# A minibinder against an Arm DNA-binding domain-containing protein

Target, an Arm DNA-binding domain-containing protein from Pseudomonadota: MSLTDTALKALKPKDASYIVSDDRGLYIEVLPSGSIVWRYRYRLDGKREKLTLGKYPALTLKNARLKRDEAAHLVALGQSPAQKKQQEKVAGAEDATVADVQTRGDTWYE

Starting binder, 68 residues long: SMSFREAADEAKRLIKRGSVKDLPRIYELLAMLQDMIPNLSKAEYRELRGIKEGALDAIYDGEQALAQ

Predicted complex (target, then binder):
């Protein structure tokens, strides 16, 4: 099942978060606040991992799919996109303040 | 029209079974369950959270199998 720009524009928040799947591990989570978060879920070495790619509409459907494909390439090489992002975030965290979601839901805001 | 219990139990059964042919039904059950959110108890919200995670796993695994 694939998302469309029309479907994304029509999303409304609910009293709890909900998800809408795109393809190949990409999905959105719609938060009660109204935030729409792009996430990528995958398996590596038998473990489930989850990577946050950014927020809609700043991160568009097209660009979210591109970021998903970049992360999927790392998985195909046996590398964890979430771990690589965490390593990059730690390297940059000494220079900047970031929200406390680092240990959960791993985020890439670029 | 399915109740939360009926939809949740079927979703969990199909998720556990892991058949690629069940993916369209898993999508449908997940959408139905999430449409119930305004009326769910605390325990049902917790159960739905687990079903969402299991559904995402089943969708990923099924799509990977189809891509081979």
């Amino acid at each position: 099942m694939s998302l469309t720009d029309t479907a994304l524009k029509a999303l409304k928040p609910k009293d709890a978060s909900y998800i809408v799947s795109d393809d190949r591990g990409l999905y959105i989570e719609v938060l009660p606040s109204g935030s729409i978060v792009w996430r990528y879920r995958y398996r590596l070495d038998g473990k489930r991992e989850k990577l946050t790619l950014g927020k809609y509409p700043a991160l568009t459907l097209k660009n979210a799919r591109l970021k998903r494909d970049e992360a999927a390439h790392l998985v195909a090489l046996g590398q964890s996109p979430a771990q690589k992002k965490q390593q990059e975030k730690v390297a940059g965290a000494e220079d900047a303040t970031v929200a406390d979601v680092q240990t959960r839901g791993d985020t890439w805001y670029e | 029209s399915m109740s939360f219990r009926e939809a949740a139990d079927e979703a969990k059964r199909l998720i556990k079974r892991g058949s690629v042919k069940d993916l369209p039904r898993i999508y449908e059950l997940l959408a139905m369950l999430q449409d119930m959110i305004p009326n769910l108890s605390k325990a049902e919200y917790r159960e739905l959270r687990g079903i969402k995670e299991g559904a995402l796993d089943a969708i990923y695994d099924g799509e990977q199998a189809l891509a081979q």

The site spans several target strands and their neighboring loops. Binder helix 2 lies mainly along the target's K14 to I19 stretch, while helix 3 reaches from there to a basic patch formed by the target's R41, R43 and R48. All structures and effects on binding described here are computed by a model, not measured.

Each round makes a change to the current lead, the best design so far, which at first is the starting binder.

## Helix 3 and the basic patch

Q: In round 1, what does Y60->R do?

A: The predicted effect is strongly negative. The binder's Y60 rests against the target's R41, Y42 and R43, and with arginine there the model cannot place the binder reliably. A positive charge probably suits this arginine-rich surface poorly.

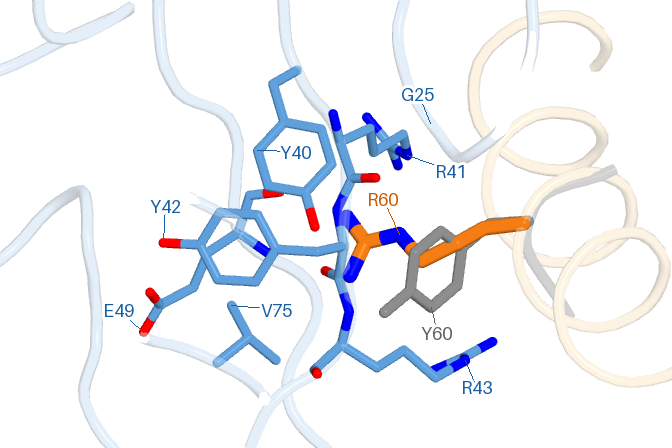
Y60->R overlaid on the earlier pose, with the old side chain gray, the new one orange and target residues, including R41, Y42 and R43, blue. The close-ups each come from a single predicted structure, whose polar contacts are dashed; a bond that most other predictions lack is treated as absent in the text.

Q: Round 2 tries Y60->F. How does it fare?

A: The variant is far less likely to bind, by the model, and its pose is uncertain. Phenylalanine keeps the ring and lacks only the hydroxyl. This suggests that the whole tyrosine matters, although the original contacts show no hydrogen bond that would explain why.

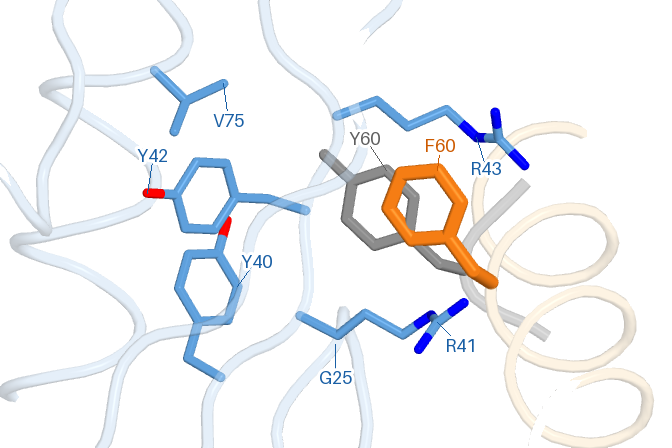
Y60->F beside target R41, Y42 and R43.

Q: What follows from D61->L in round 3?

A: Predicted binding falls sharply. The binder's D61 forms a salt bridge with the target's R43, which a hydrophobic leucine cannot do. That loss may be why no dependable complex emerges.

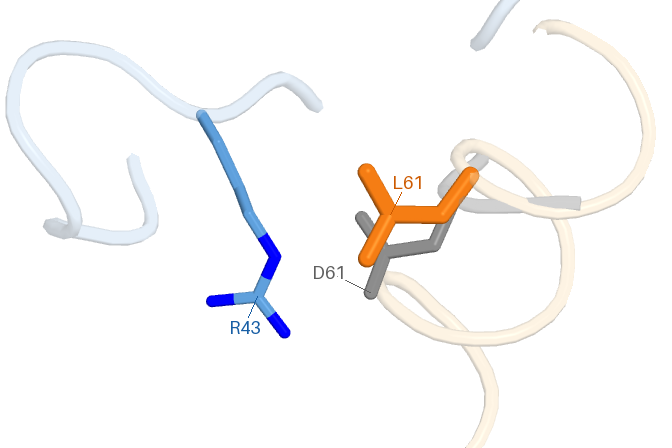
D61->L overlaid on the earlier pose, beside target R43.

Q: And from D61->Q in round 4?

A: The predicted effect is again very negative, leaving the binder's position in doubt. Glutamine can hydrogen bond, but it is neutral and longer than aspartate. Taken with leucine, it suggests that the target's R43 favors a charged partner.

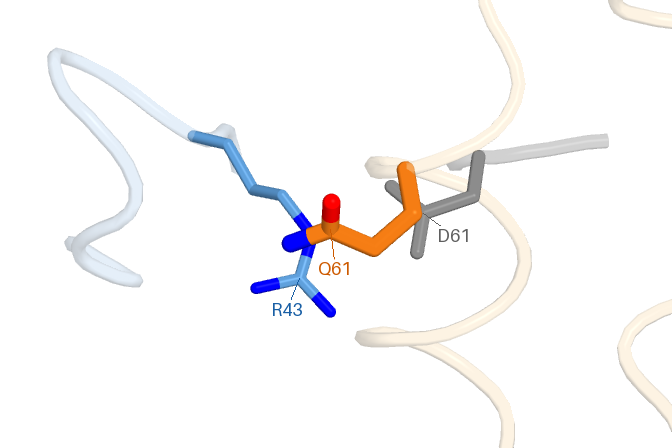
D61->Q superimposed on the earlier pose, near target R43.

Q: Round 5 introduces E63->Y. What is the outcome?

A: By the model, binding becomes much less likely. The binder's E63 sits near the like charge of the target's D23, but it also hydrogen bonds to the backbone of the target's R24. Tyrosine removes the charge, yet yields no trustworthy pose, so the backbone bond may outweigh any repulsion.

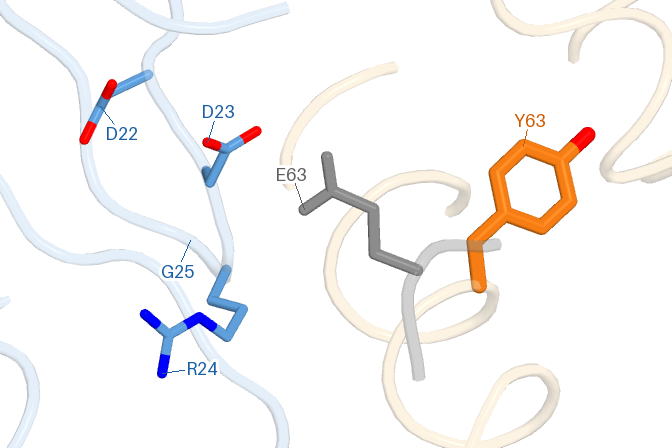
E63->Y overlaid on the earlier pose, near target D23 and R24.

Q: How does E53->Q perform in round 6?

A: It has a large negative predicted effect. The binder's E53 lies against the target's R41 in a salt bridge, whereas the variant has no settled placement. Glutamine has nearly the same shape, which points to the missing charge as the cause.

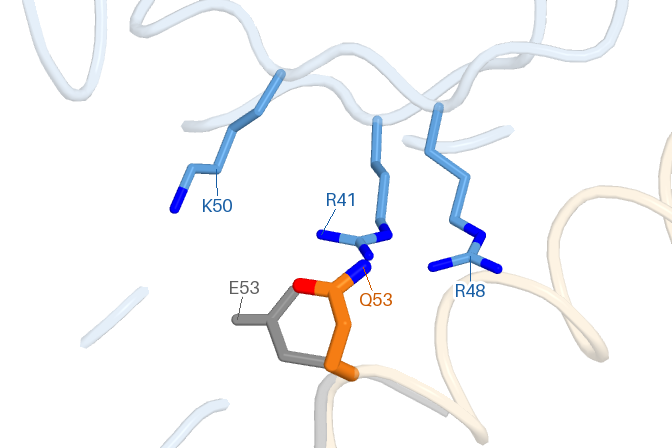
E53->Q set on the earlier pose, with target R41, R48 and K50.

## Around the target's I19 and the flanking loops

Q: What happens with L30->I, on helix 2, in round 7?

A: The model makes this design far less likely to bind. The binder's L30 makes a hydrophobic contact with the target's I19. Isoleucine is similarly greasy but branches closer to the backbone, which may spoil the fit or strain the helix. The new pose is too uncertain to tell.

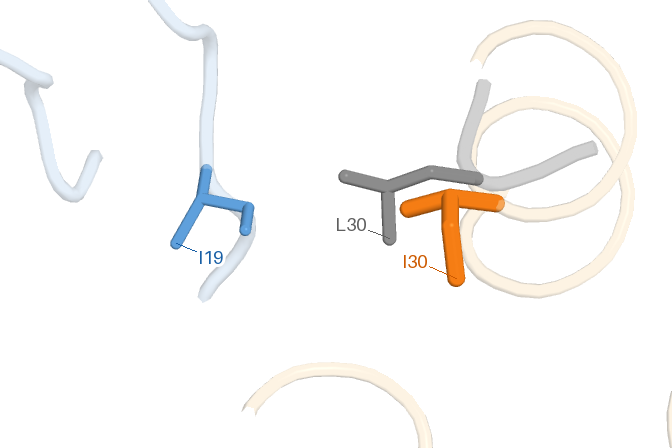
L30->I beside target I19.

Q: Round 8 tests L30->N. What results?

A: The predicted effect is heavily negative, with no reliable arrangement of the chains. Asparagine is a polar partner for the target's nonpolar I19. Both changes at this position are consistent with a need for leucine's shape as well as its hydrophobicity.

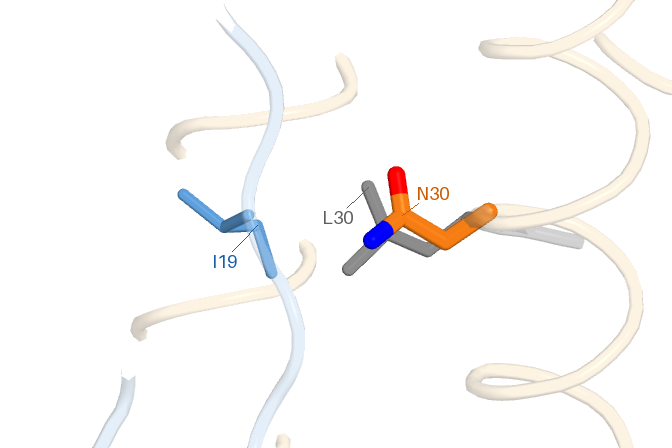
L30->N next to target I19.

Q: In round 9, where does E63->V leave the design?

A: Much less likely to bind, by the model, and without a clear pose. Valine's side chain cannot hydrogen bond to the target's R24 backbone. Since a small and a bulky replacement both fare badly, glutamate's carboxylate seems to matter more than its size.

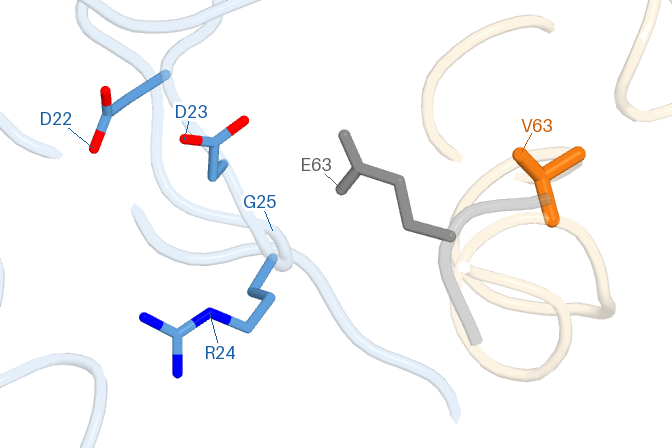
E63->V overlaid on the earlier pose, near target D23 and R24.

Q: Round 10 makes L56->I on helix 3. What is its effect?

A: Strongly negative, in the prediction. The binder's L56 nestles among the target's I19, Y27 and R41. Moving the side chain's branch point may upset that fit, though the model offers no firm structure in which to check.

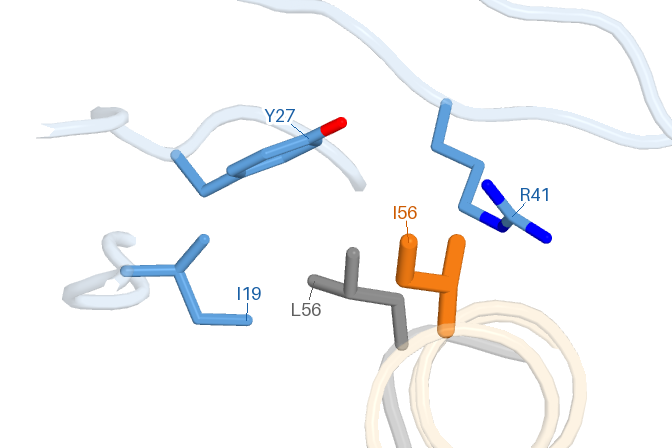
L56->I set on the earlier pose, among target I19, Y27 and R41.

Q: What does I37->R bring in round 11?

A: It brings a steep drop in the modelled likelihood of binding. The binder's I37 leans on the target's K14, D15 and A16 loop. Arginine could in principle pair with that aspartate, but no convincing complex forms. Its length, or its charge near the target's K14, may be responsible.

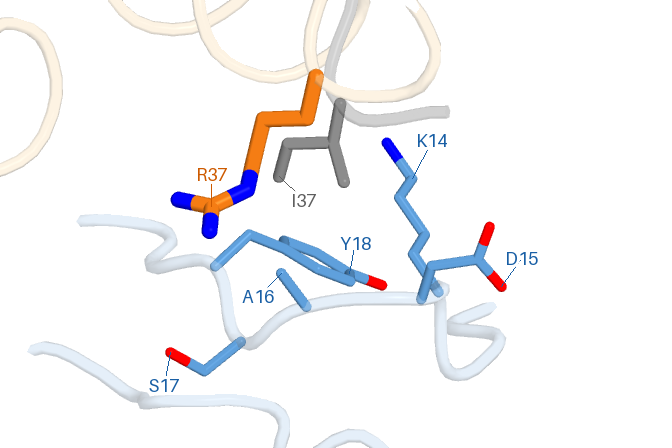
I37->R beside target K14, D15 and A16.

Q: How does round 12 go, with Q34->L?

A: The predicted effect is large and negative, and the new contacts are unresolved. The binder's Q34 touches the target's Y18 and makes backbone-involving hydrogen bonds with the target's K14 and I19. Leucine has no side-chain amide, so it probably gives up bonding that aligns helix 2 with the strand.

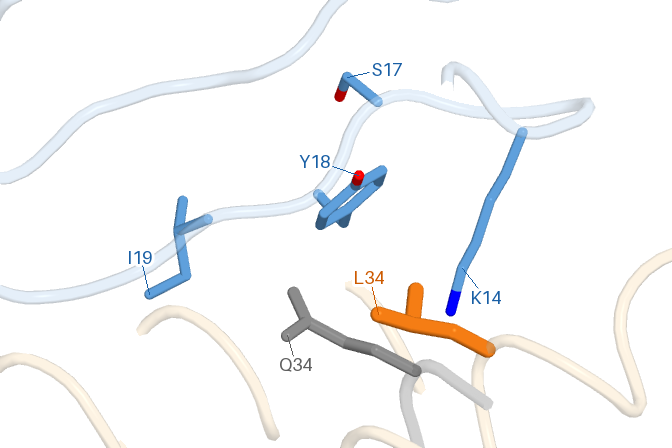
Q34->L beside target K14, Y18 and I19.

Q: Round 13 tries I37->V. How does it compare?

A: Binding is far less likely than for the current lead, by the model, which finds no secure pose. Valine is a carbon smaller and may fall short of the target's K14 to A16 loop. Alongside arginine, this suggests a preference for a hydrophobic group of isoleucine's size.

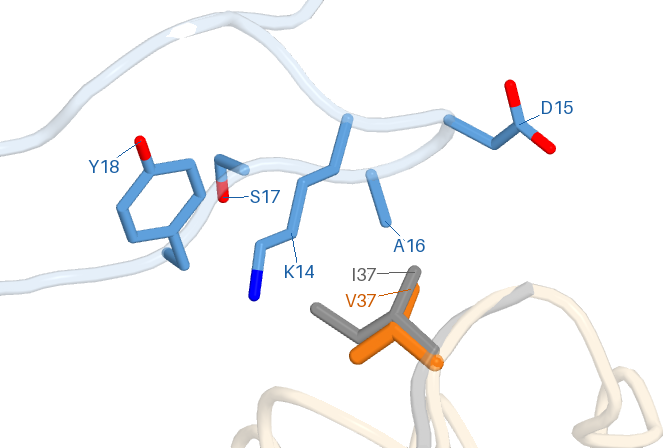
I37->V overlaid on the earlier pose, with target K14, D15 and A16.

## The target's R41 and its K14 to S17 loop

Q: What comes of E53->K in round 14?

A: The predicted effect is severely negative, with the binder's placement unclear. Lysine replaces the acidic partner of the target's R41 with a like charge. As with glutamine, losing the salt bridge is the likely reason, and repulsion may add to it.

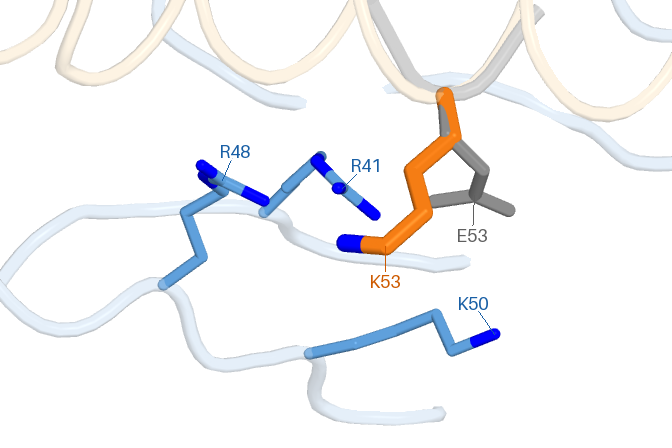
E53->K superimposed on the earlier pose, near target R41, R48 and K50.

Q: Round 15 introduces Y45->K on helix 3. What is the outcome?

A: The design is far more likely to bind, by the model, and becomes the current lead. The binder's Y45 touches the target's A16, and K45 does the same, so the contacts do not explain the gain. Attraction to the target's nearby D15 is possible, but no salt bridge appears. K45 is carried forward.

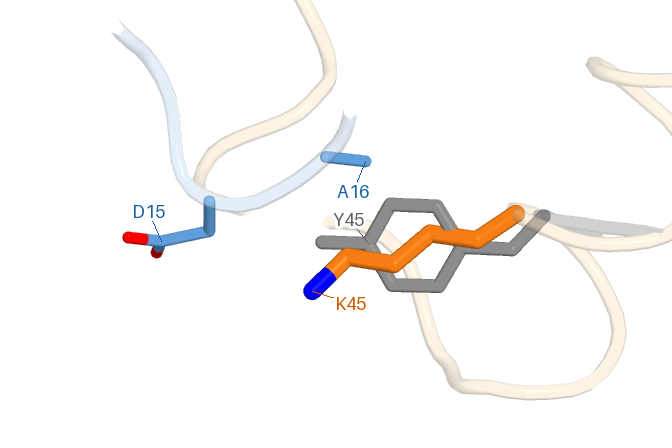
Y45->K beside target D15 and A16.

Q: What does D35->E, on helix 2, do in round 16?

A: Its predicted effect is strongly negative, so the current lead keeps D35. That aspartate forms a salt bridge with the target's K14. Glutamate preserves the charge, but its extra length may misplace it, and the model cannot position the variant with any assurance.

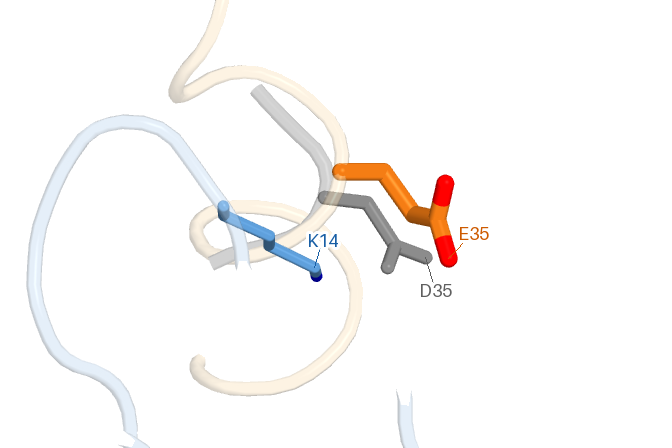
D35->E overlaid on the earlier pose, beside target K14.

Q: How does K52->Q, on helix 3, fare in round 17?

A: The predicted effect is strongly positive, and Q52 joins K45 in the current lead. Like lysine, glutamine hydrogen bonds to the target's S17 backbone and touches the target's I19, though a further bond to S17 disappears. Elsewhere, the binder's R49 gains a salt bridge with the target's E29, while the binder's Y27 loses contact with the target's S21. The benefit may come from that new bridge, or from carrying less positive charge near a basic surface.

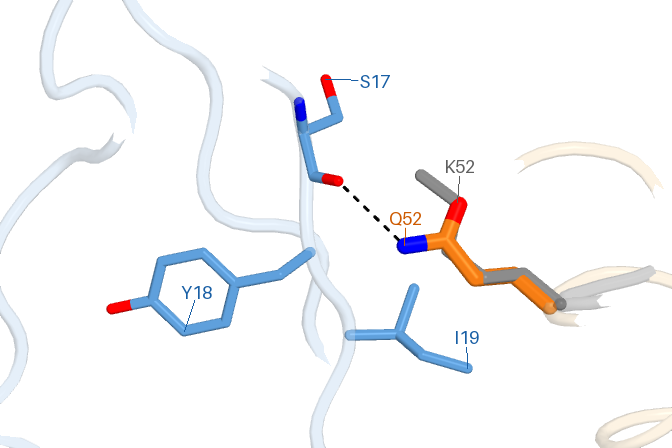
K52->Q beside target S17, Y18 and I19.

Q: Round 18 tests L56->Y. What results?

A: By the model, this variant is much less likely to bind than the current lead, which keeps L56. Tyrosine still touches the target's I19 and Y27. It also reaches the target's S21, hydrogen bonding to its backbone and side chain, but loses leucine's contact with the target's R41. Together with isoleucine, this suggests that leucine's particular fit counts for more than added polar contacts.

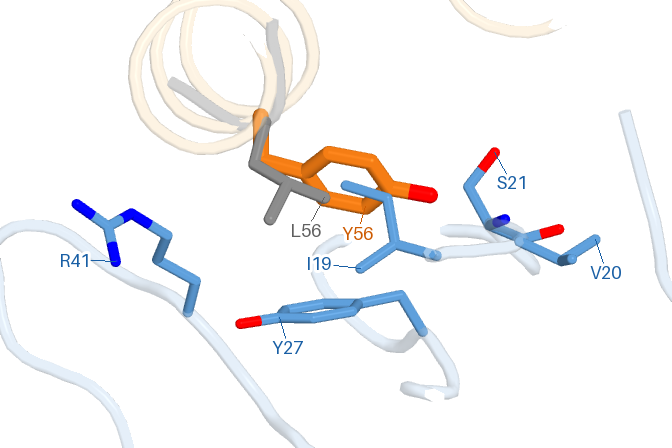
L56->Y among target I19, S21, Y27 and R41.

## The whole interface

The best design overall carries Y45->K/K52->Q and is far more likely to bind than the starting binder, by the model, with a confidently predicted interface.

Its sequence: SMSFREAADEAKRLIKRGSVKDLPRIYELLAMLQDMIPNLSKAEKRELRGIQEGALDAIYDGEQALAQ

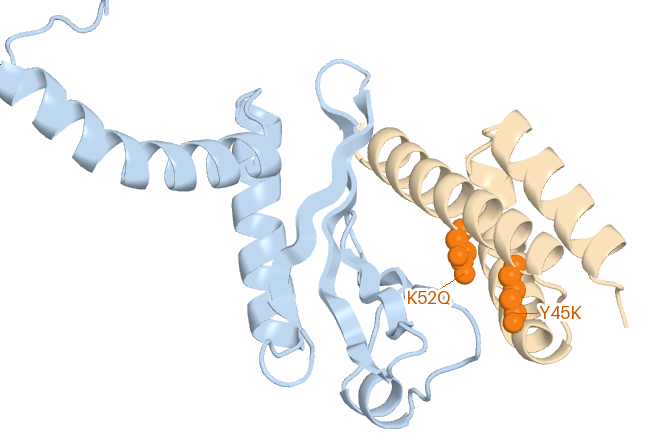
The final complex, with the target pale blue, the binder pale orange and the changed side chains, K45 and Q52, as orange spheres.

The predictions favor acidic side chains facing the target's basic ones: binder D35 with target K14, E53 with R41, and D61 with R43. The binder's D57 also pairs with the target's R41 and R48, although no round tests it.

They also favor closely matched packing: binder L30 and L56 around the target's I19, I37 against its K14 to A16 loop, and Y60 across its R41 to R43 strand. The binder's Q34 and E63 supply hydrogen bonds to the target's backbone. On helix 3, lysine is preferred to tyrosine at position 45 and glutamine to lysine at 52, the latter accompanied by a salt bridge from binder R49 to target E29.

By the model, a binder should avoid neutralizing or reversing the acids at 53 and 61, replacing the backbone-bonding side chains at 34 and 63 with hydrophobic ones, and placing arginine at 37 or 60. Even conservative changes at 30, 35, 37, 56 and 60 carry a large predicted cost, so this target appears to want the exact length and shape of those side chains as well as their chemistry.